# Side-chain swaps in a minibinder against a Sel1 repeat protein

The target is a Sel1 repeat protein from Kingella negevensis.

Target sequence: MKMRAILLAGLMVSSTFTYADKQFTEAEVHEYRQMMQEVGEDWRADNSKAAFAKVKILAKKGFPEAQYILGTLYHDGEGTEANKAQATIWYRKAINQSTNPQIATLAREALTDLEQNRQ

Starting binder: DEFSEEEILEIMKEVLKEEGFSDLFKEVIEENKHALAELFRNPDVTERDLEMFFDFVLAIFYRYARKLGVKDTDGGEDELRRFFRAVFRRLA

The two are predicted to dock like this:
Amino acid sequence: MKMRAILLAGLMVSSTFTYADKQFTEAEVHEYRQMMQEVGEDWRADNSKAAFAKVKILAKKGFPEAQYILGTLYHDGEGTEANKAQATIWYRKAINQSTNPQIATLAREALTDLEQNRQ
Amino acid sequence: DEFSEEEILEIMKEVLKEEGFSDLFKEVIEENKHALAELFRNPDVTERDLEMFFDFVLAIFYRYARKLGVKDTDGGEDELRRFFRAVFRRLA
């Protein structure tokens, strides 16, 4: 598909945003990218509580990537006390984000595992 | 025109056979393979979608490194860019 080739070139050269007509403004997407990079750096620096705090901010803003991650942090007790009720809430929020089927797939798998006590 | 999930999973598997992908990176891809396949098989995916998912996967890579005690992660971003490029080249 020609669109995929165009997207590859754009992704690898620039972070310039184009119209994608999703639920987030350009400013919100810029904030997500900056904070998600900081979350990664927090984990590189073994700063689990700092990463948790930033993920929680992004999850409350409605980013499904962060909602899924927050669910897993509560599930695993990483940077916070383990809390299955909170994990369930955040997984369900990520699943209900119709604009991100990739994350919904991950969140459904995680919620199924949590409810079946497989972990 | 459209790829099945299984076709995408096979393409991803073939890309990972190339040299230069760490065991940590391969584990991160395996844990996220269905979400990645959903992303790669979607003909309507936007640059914004790709950039946001890329940053998500990279953060997960650093999280796994921390959990496993792997300290040398400087190549993780380059591994992820190379992986995305290699998959998309096979889809074009």
């Amino acid at each position: 598909m020609k669109m995929r080739a165009i997207l590859l070139a754009g992704l690898m050269v620039s972070s310039t945003f184009t119209y994608a007509d999703k639920q987030f403004t350009e400013a919100e997407v810029h904030e997500y990218r900056q904070m998600m990079q900081e979350v990664g750096e927090d984990w590189r620096a073994d700063n689990s509580k700092a990463a948790f705090a930033k993920v929680k901010i992004l999850a409350k803003k409605g980013f499904p990537e962060a909602q899924y991650i927050l669910g897993t942090l509560y599930h695993d007790g990483e940077g916070t006390e383990a809390n299955k009720a909170q994990a369930t809430i955040w997984y369900r929020k990520a699943i209900n984000q119709s604009t991100n089927p990739q994350i919904a797939t991950l969140a459904r798998e995680a919620l199924t595992d949590l409810e079946q006590n497989r972990q | 025109d459209e790829f099945s999930e299984e076709e995408i999973l096979e393409i991803m598997k073939e890309v990972l056979k190339e040299e230069g992908f760490s065991d940590l990176f391969k584990e991160v891809i395996e844990e996220n393979k269905h979400a990645l396949a959903e992303l790669f098989r979607n003909p309507d995916v936007t640059e914004r979608d790709l950039e946001m998912f890329f940053d998500f996967v990279l953060a997960i890579f650093y999280r796994y490194a921390r959990k496993l005690g792997v300290k040398d992660t400087d190549g993780g971003e380059d591994e992820l860019r190379r992986f995305f490029r290699a998959v998309f080249r096979r889809l074009a």

All structures and binding effects described here are computed, not measured.

## K to E at position 13, E to V at 38, R to A at 41

In binder helix 2, E38 lies against target P101 and Q102, and R41 makes a backbone hydrogen bond to target R4; binder K13 has no stable contact. The variant is predicted to be severely damaging. It docks differently, with none of the new residues engaged, and no single swap can be blamed.

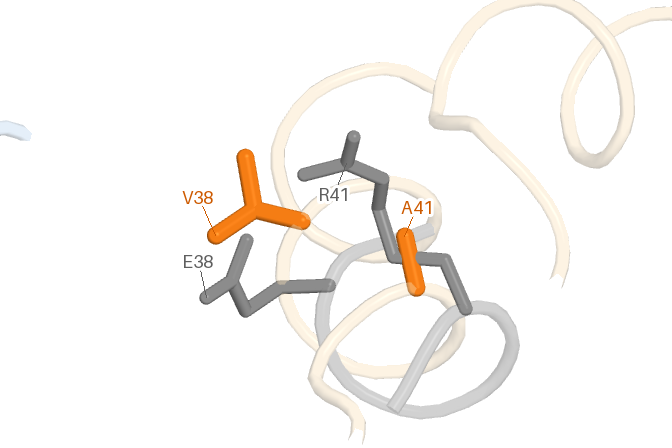
E to V at position 38 and R to A at 41, superimposed, with old side chains gray, new ones orange and target residues (none here) blue. Only one of the repeated predictions is pictured each time, with dashes for its possible hydrogen bonds; some don't hold up in repeat predictions, and the text doesn't count them.

## R to L at position 48, M to W at 52, Y to E at 62

Along binder helix 3, R48 touches target A20, F24 and V29, M52 meets target V29, Y32 and F63, and Y62 covers target G40 and R44. Computed binding falls sharply, and no reliable pose emerges. Tryptophan may be too bulky, or the lost arginine and tyrosine contacts may matter.

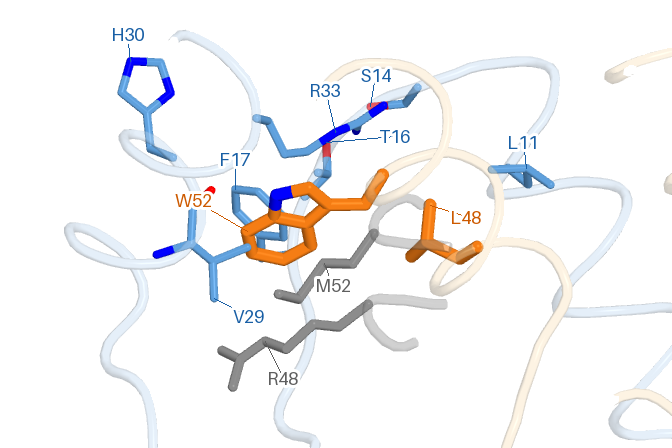
M to W at position 52 and R to L at 48, overlaid on the parent pose near target V29 and R33.

## E to V at position 38, L to F at 39

Binder E38 and L39 both touch target Q102, with E38 also reaching target P101. The predicted effect is positive, and this variant becomes the parent sequence. The new residues keep those partners, while binder R48 and R81 gain contacts with target D21 and L11, respectively. Valine may suit the nonpolar proline ring better than glutamate, though neither swap is isolated.

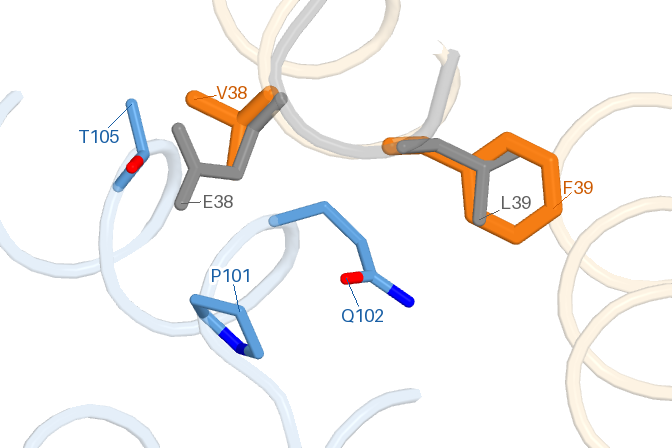
E to V at position 38 and L to F at 39, beside target P101, Q102 and T105.

## F to Y at position 56, Y to F at 62

Binder F56 nestles among target E65, Y68, I69, I103 and L106, while Y62 rests on target G40 and R44. These swaps are predicted to impair binding greatly. Binder F62 keeps its partners, but the pose shifts and Y56 loses target Y68, I103 and L106. A hydroxyl may fit poorly in this largely hydrophobic pocket.

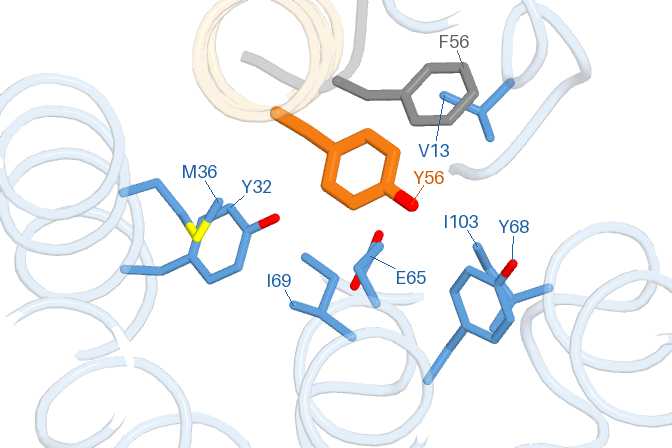
F to Y at position 56, superimposed near target V13, E65 and I69.

## V to N at position 38, Y to T at 62

Binder V38 contacts target P101 and Q102, and Y62 contacts target G40 and R44. The predicted effect is strongly negative. With no dependable pose, lost packing surface at both sites is only a plausible explanation.

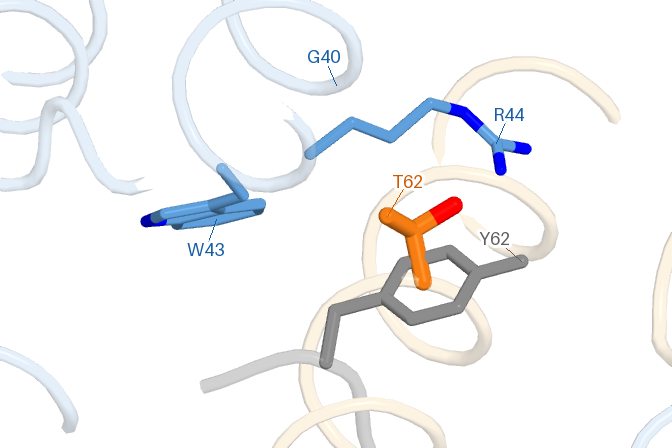
Y to T at position 62, with target G40, W43 and R44.

## A to M at position 35, D to N at 55

Binder A35 sits against target Q102 and L106; binder D55 touches target M36 and forms a salt bridge with target R33. Computed binding goes down substantially. Binder M35 retains only target L106, and N55 trades the bridge for a hydrogen bond to target Q37. Either lost charge pairing or added bulk could be responsible.

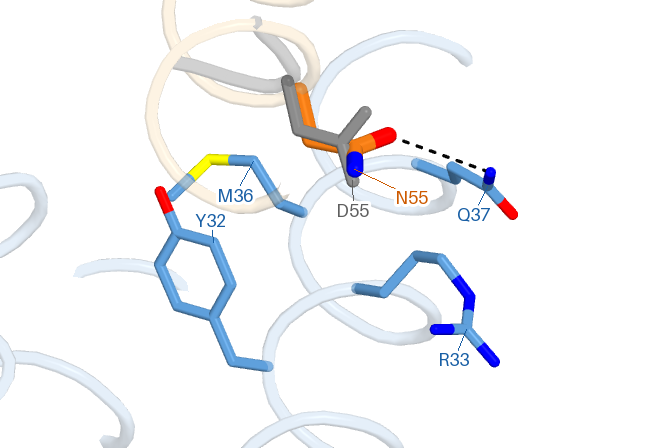
D to N at position 55, with target R33, M36 and Q37.

## F to S at position 39, F to N at 56, L to T at 91

Binder F39 touches target Q102, F56 fills the hydrophobic pocket, and L91, in helix 4, meets target R4. This combination is predicted to be very damaging. The binder docks differently, with S39 and T91 disengaged and N56 only grazing the target. Small polar side chains probably cannot replace the lost nonpolar surface.

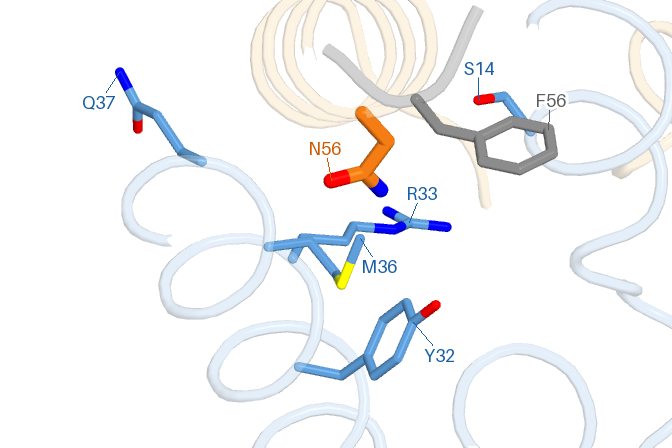
F to N at position 56, superimposed near target S14, Y32 and M36.

## E to A at position 51, L to V at 91

Binder E51, in helix 3, pairs with target R33 and hydrogen-bonds to target S15; binder L91 leans on target R4. Predicted binding drops steeply. Binder A51 still touches target R33, but V91 disengages, and a shifted pose draws binder A35 away from target Q102 and L106. The shift may explain the loss, without singling out either swap.

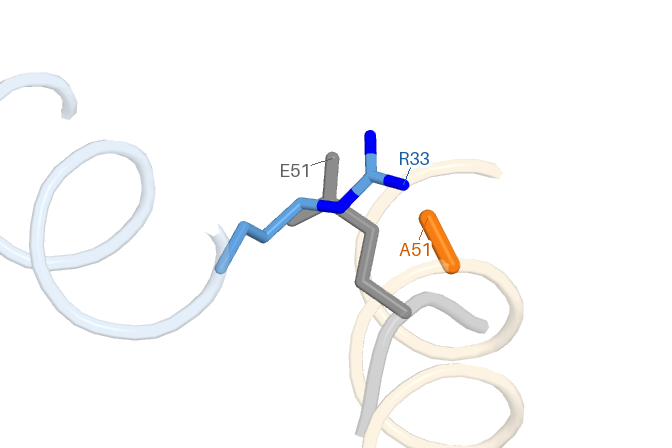
E to A at position 51, superimposed beside target R33.

## N to D at position 42, E to F at 47, R to V at 63

Binder N42 and E47 only brush the target, whereas R63 lies against target W43, hydrogen-bonds to target T72 and forms salt bridges with target D76 and E78. The swaps are predicted to impair binding severely, and the pose is uncertain. Losing the arginine is the likeliest cause, since valine cannot reproduce its polar network.

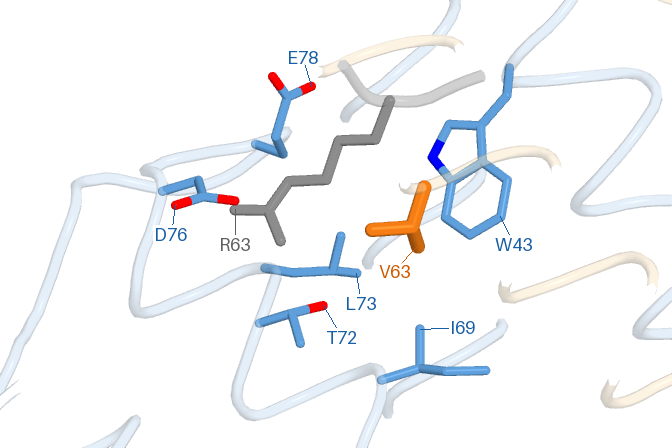
R to V at position 63, with target W43, T72, D76 and E78.

## D to L at position 1, P to D at 43

Binder D1 forms a salt bridge with target K2, and loop residue P43 skims target M3 and R4. The variant is predicted to be tolerated but is not kept. Binder D43 now pairs with target R4 while L1 is free, so one bridge may offset the other.

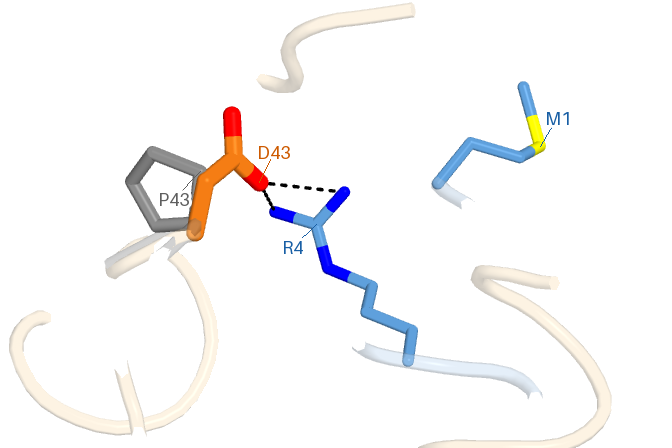
P to D at position 43, with target M1 and R4.

## N to Q at position 42, D to R at 55, F to H at 56

Binder N42 grazes target R4, D55 pairs with target R33, and F56 occupies the pocket. Computed binding goes far down, leaving no trustworthy pose. Arginine may repel target R33, and histidine may be too polar for the pocket.

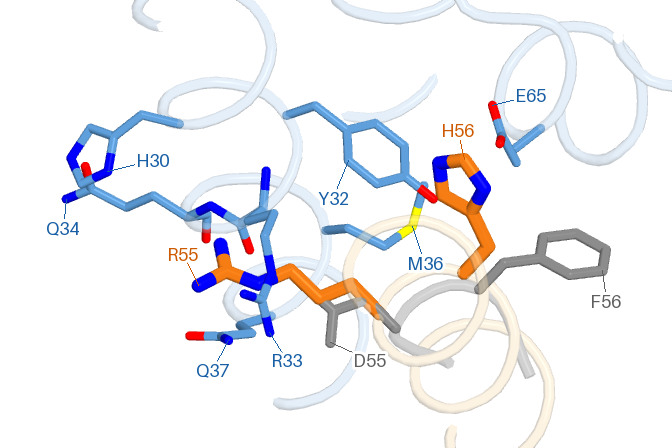
F to H at position 56 and D to R at 55, overlaid on the parent pose near target R33, M36 and E65.

## L to I at position 9, F to L at 25, E to A at 51

Binder L9 and F25, in helices 1 and 2, lack stable target contacts; E51 engages target S15 and R33. The variant is predicted to be advantageous and becomes the parent sequence. Binder A51 rests on target R33, and binder N32 gains contact with target L106. The salt bridge at 51 thus appears dispensable here, casting suspicion on its earlier companion, valine at 91. The contacts do not clearly explain the gain.

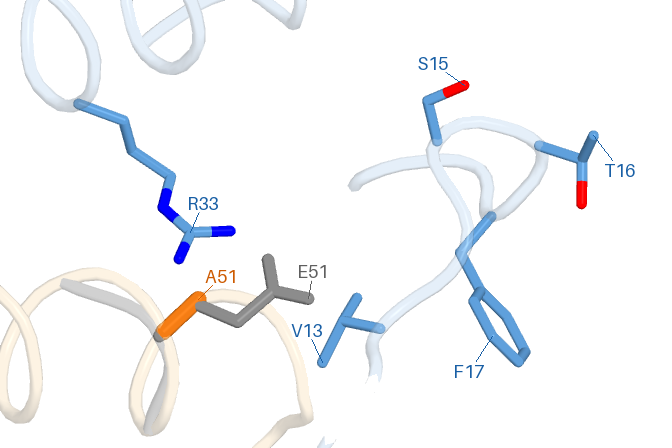
E to A at position 51, with target S15, F17 and R33.

## E to M at position 19, H to N at 34

Binder loop residue E19 has no lasting contact, and H34 lightly touches target T105 and E109. Computed binding hardly changes, so the parent sequence stays. Binder N34 hydrogen-bonds to target E109, perhaps balancing contacts lost with target R4 and L8.

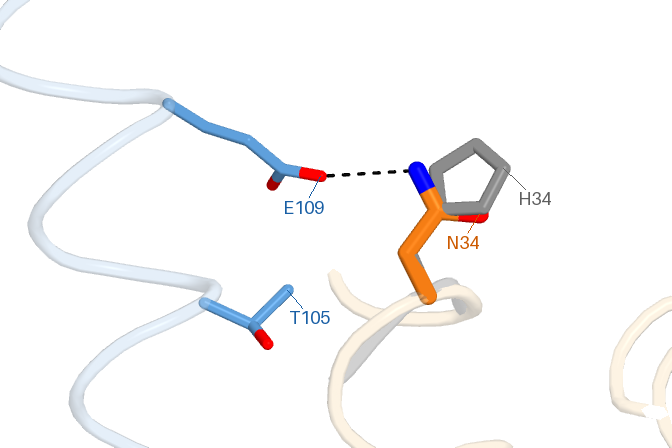
H to N at position 34, with target T105 and E109.

## F to Y at position 56, A to M at 59, R to M at 89

Binder F56 holds the pocket, A59 abuts target M36 and W43, and R89 brushes target L8. The predicted effect is heavily negative. Binder Y56 keeps the pocket contacts, M59 adds target V39 and I69, and M89 meets target A9, yet the pose shifts. The larger residues in helix 3 may crowd the interface.

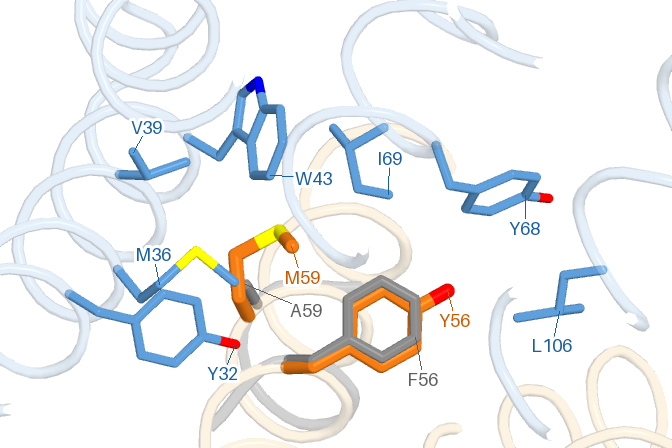
F to Y at position 56 and A to M at 59, among target M36, W43 and I69.

## E to R at position 31, F to Y at 61, R to K at 66

Binder E31 and F61 have no regular target partners; R66 touches target W43 and pairs with target D46 and E78. The swaps are predicted to be tolerated but are not adopted. Binder K66 preserves both salt bridges and hydrogen-bonds to target S48, suggesting that either positive side chain serves.

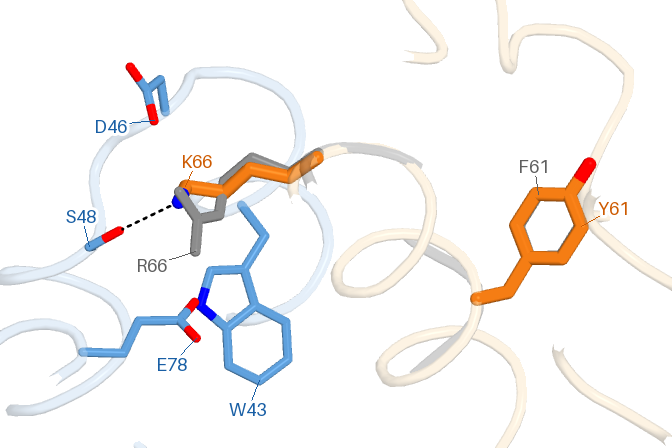
R to K at position 66 and F to Y at 61, with target D46, S48 and E78.

## E to R at position 31, R to K at 66, V to I at 70

Of these binder residues, only R66 engages the target, at W43, D46 and E78. The predicted effect is roughly neutral, and the parent sequence stands. Lysine again keeps the bridges, while the other swaps probably matter little because they remain out of contact.

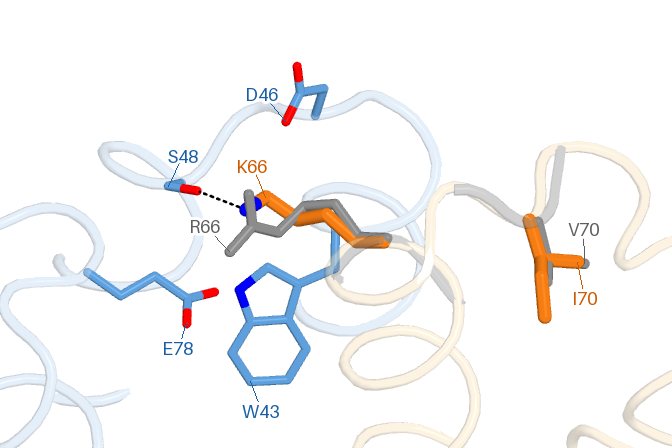
R to K at position 66 and V to I at 70, with target W43, D46 and E78.

## D to S at position 1, H to N at 34, R to K at 66

In this parent sequence, D1 is free, H34 skims target T105 and E109, and R66 bridges target D46 and E78. Computed binding stays about level, and the variant is set aside. Despite a shifted pose, binder K66 holds its bridges and N34 bonds to target E109, possibly offsetting contacts lost at target R4 and L7.

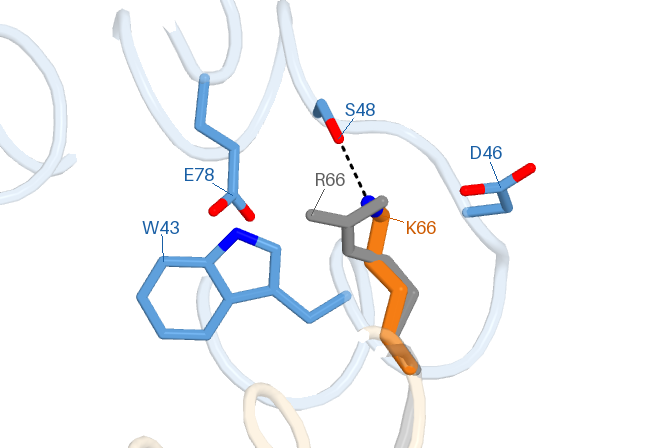
R to K at position 66, with target D46, S48 and E78.

## What the target wants from a binder

The best design carries I9, L25, V38, F39 and A51, and is predicted to bind far better than the starting binder.

Final sequence: DEFSEEEIIEIMKEVLKEEGFSDLLKEVIEENKHALAVFFRNPDVTERDLAMFFDFVLAIFYRYARKLGVKDTDGGEDELRRFFRAVFRRLA

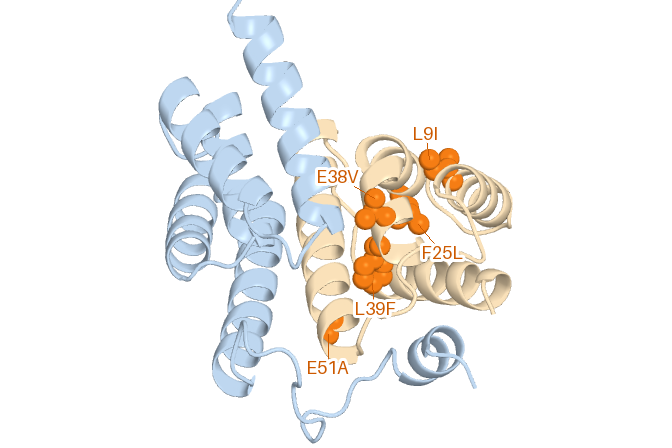
The final complex, with the target pale blue, the binder pale orange and changed side chains as orange spheres.

The predictions favor an interface carried by binder helix 3: phenylalanine at 56 in the hydrophobic pocket, aspartate at 55 opposite target R33, and arginine at 63 with arginine or lysine at 66 facing target D46, D76 and E78. They also favor retaining binder M52, a small A59 and an aromatic Y62, while alanine suffices at 51. On the flanks, they favor nonpolar binder V38 and F39 near target Q102, and binder L91 against target R4.

Variants with more polar residues at 56, lost charge at 55 or 63, added bulk at 35 or 59, or shorter residues at 91 all have much poorer predicted binding. These changes are best avoided, although each appears only alongside other swaps, so its individual cost remains an inference.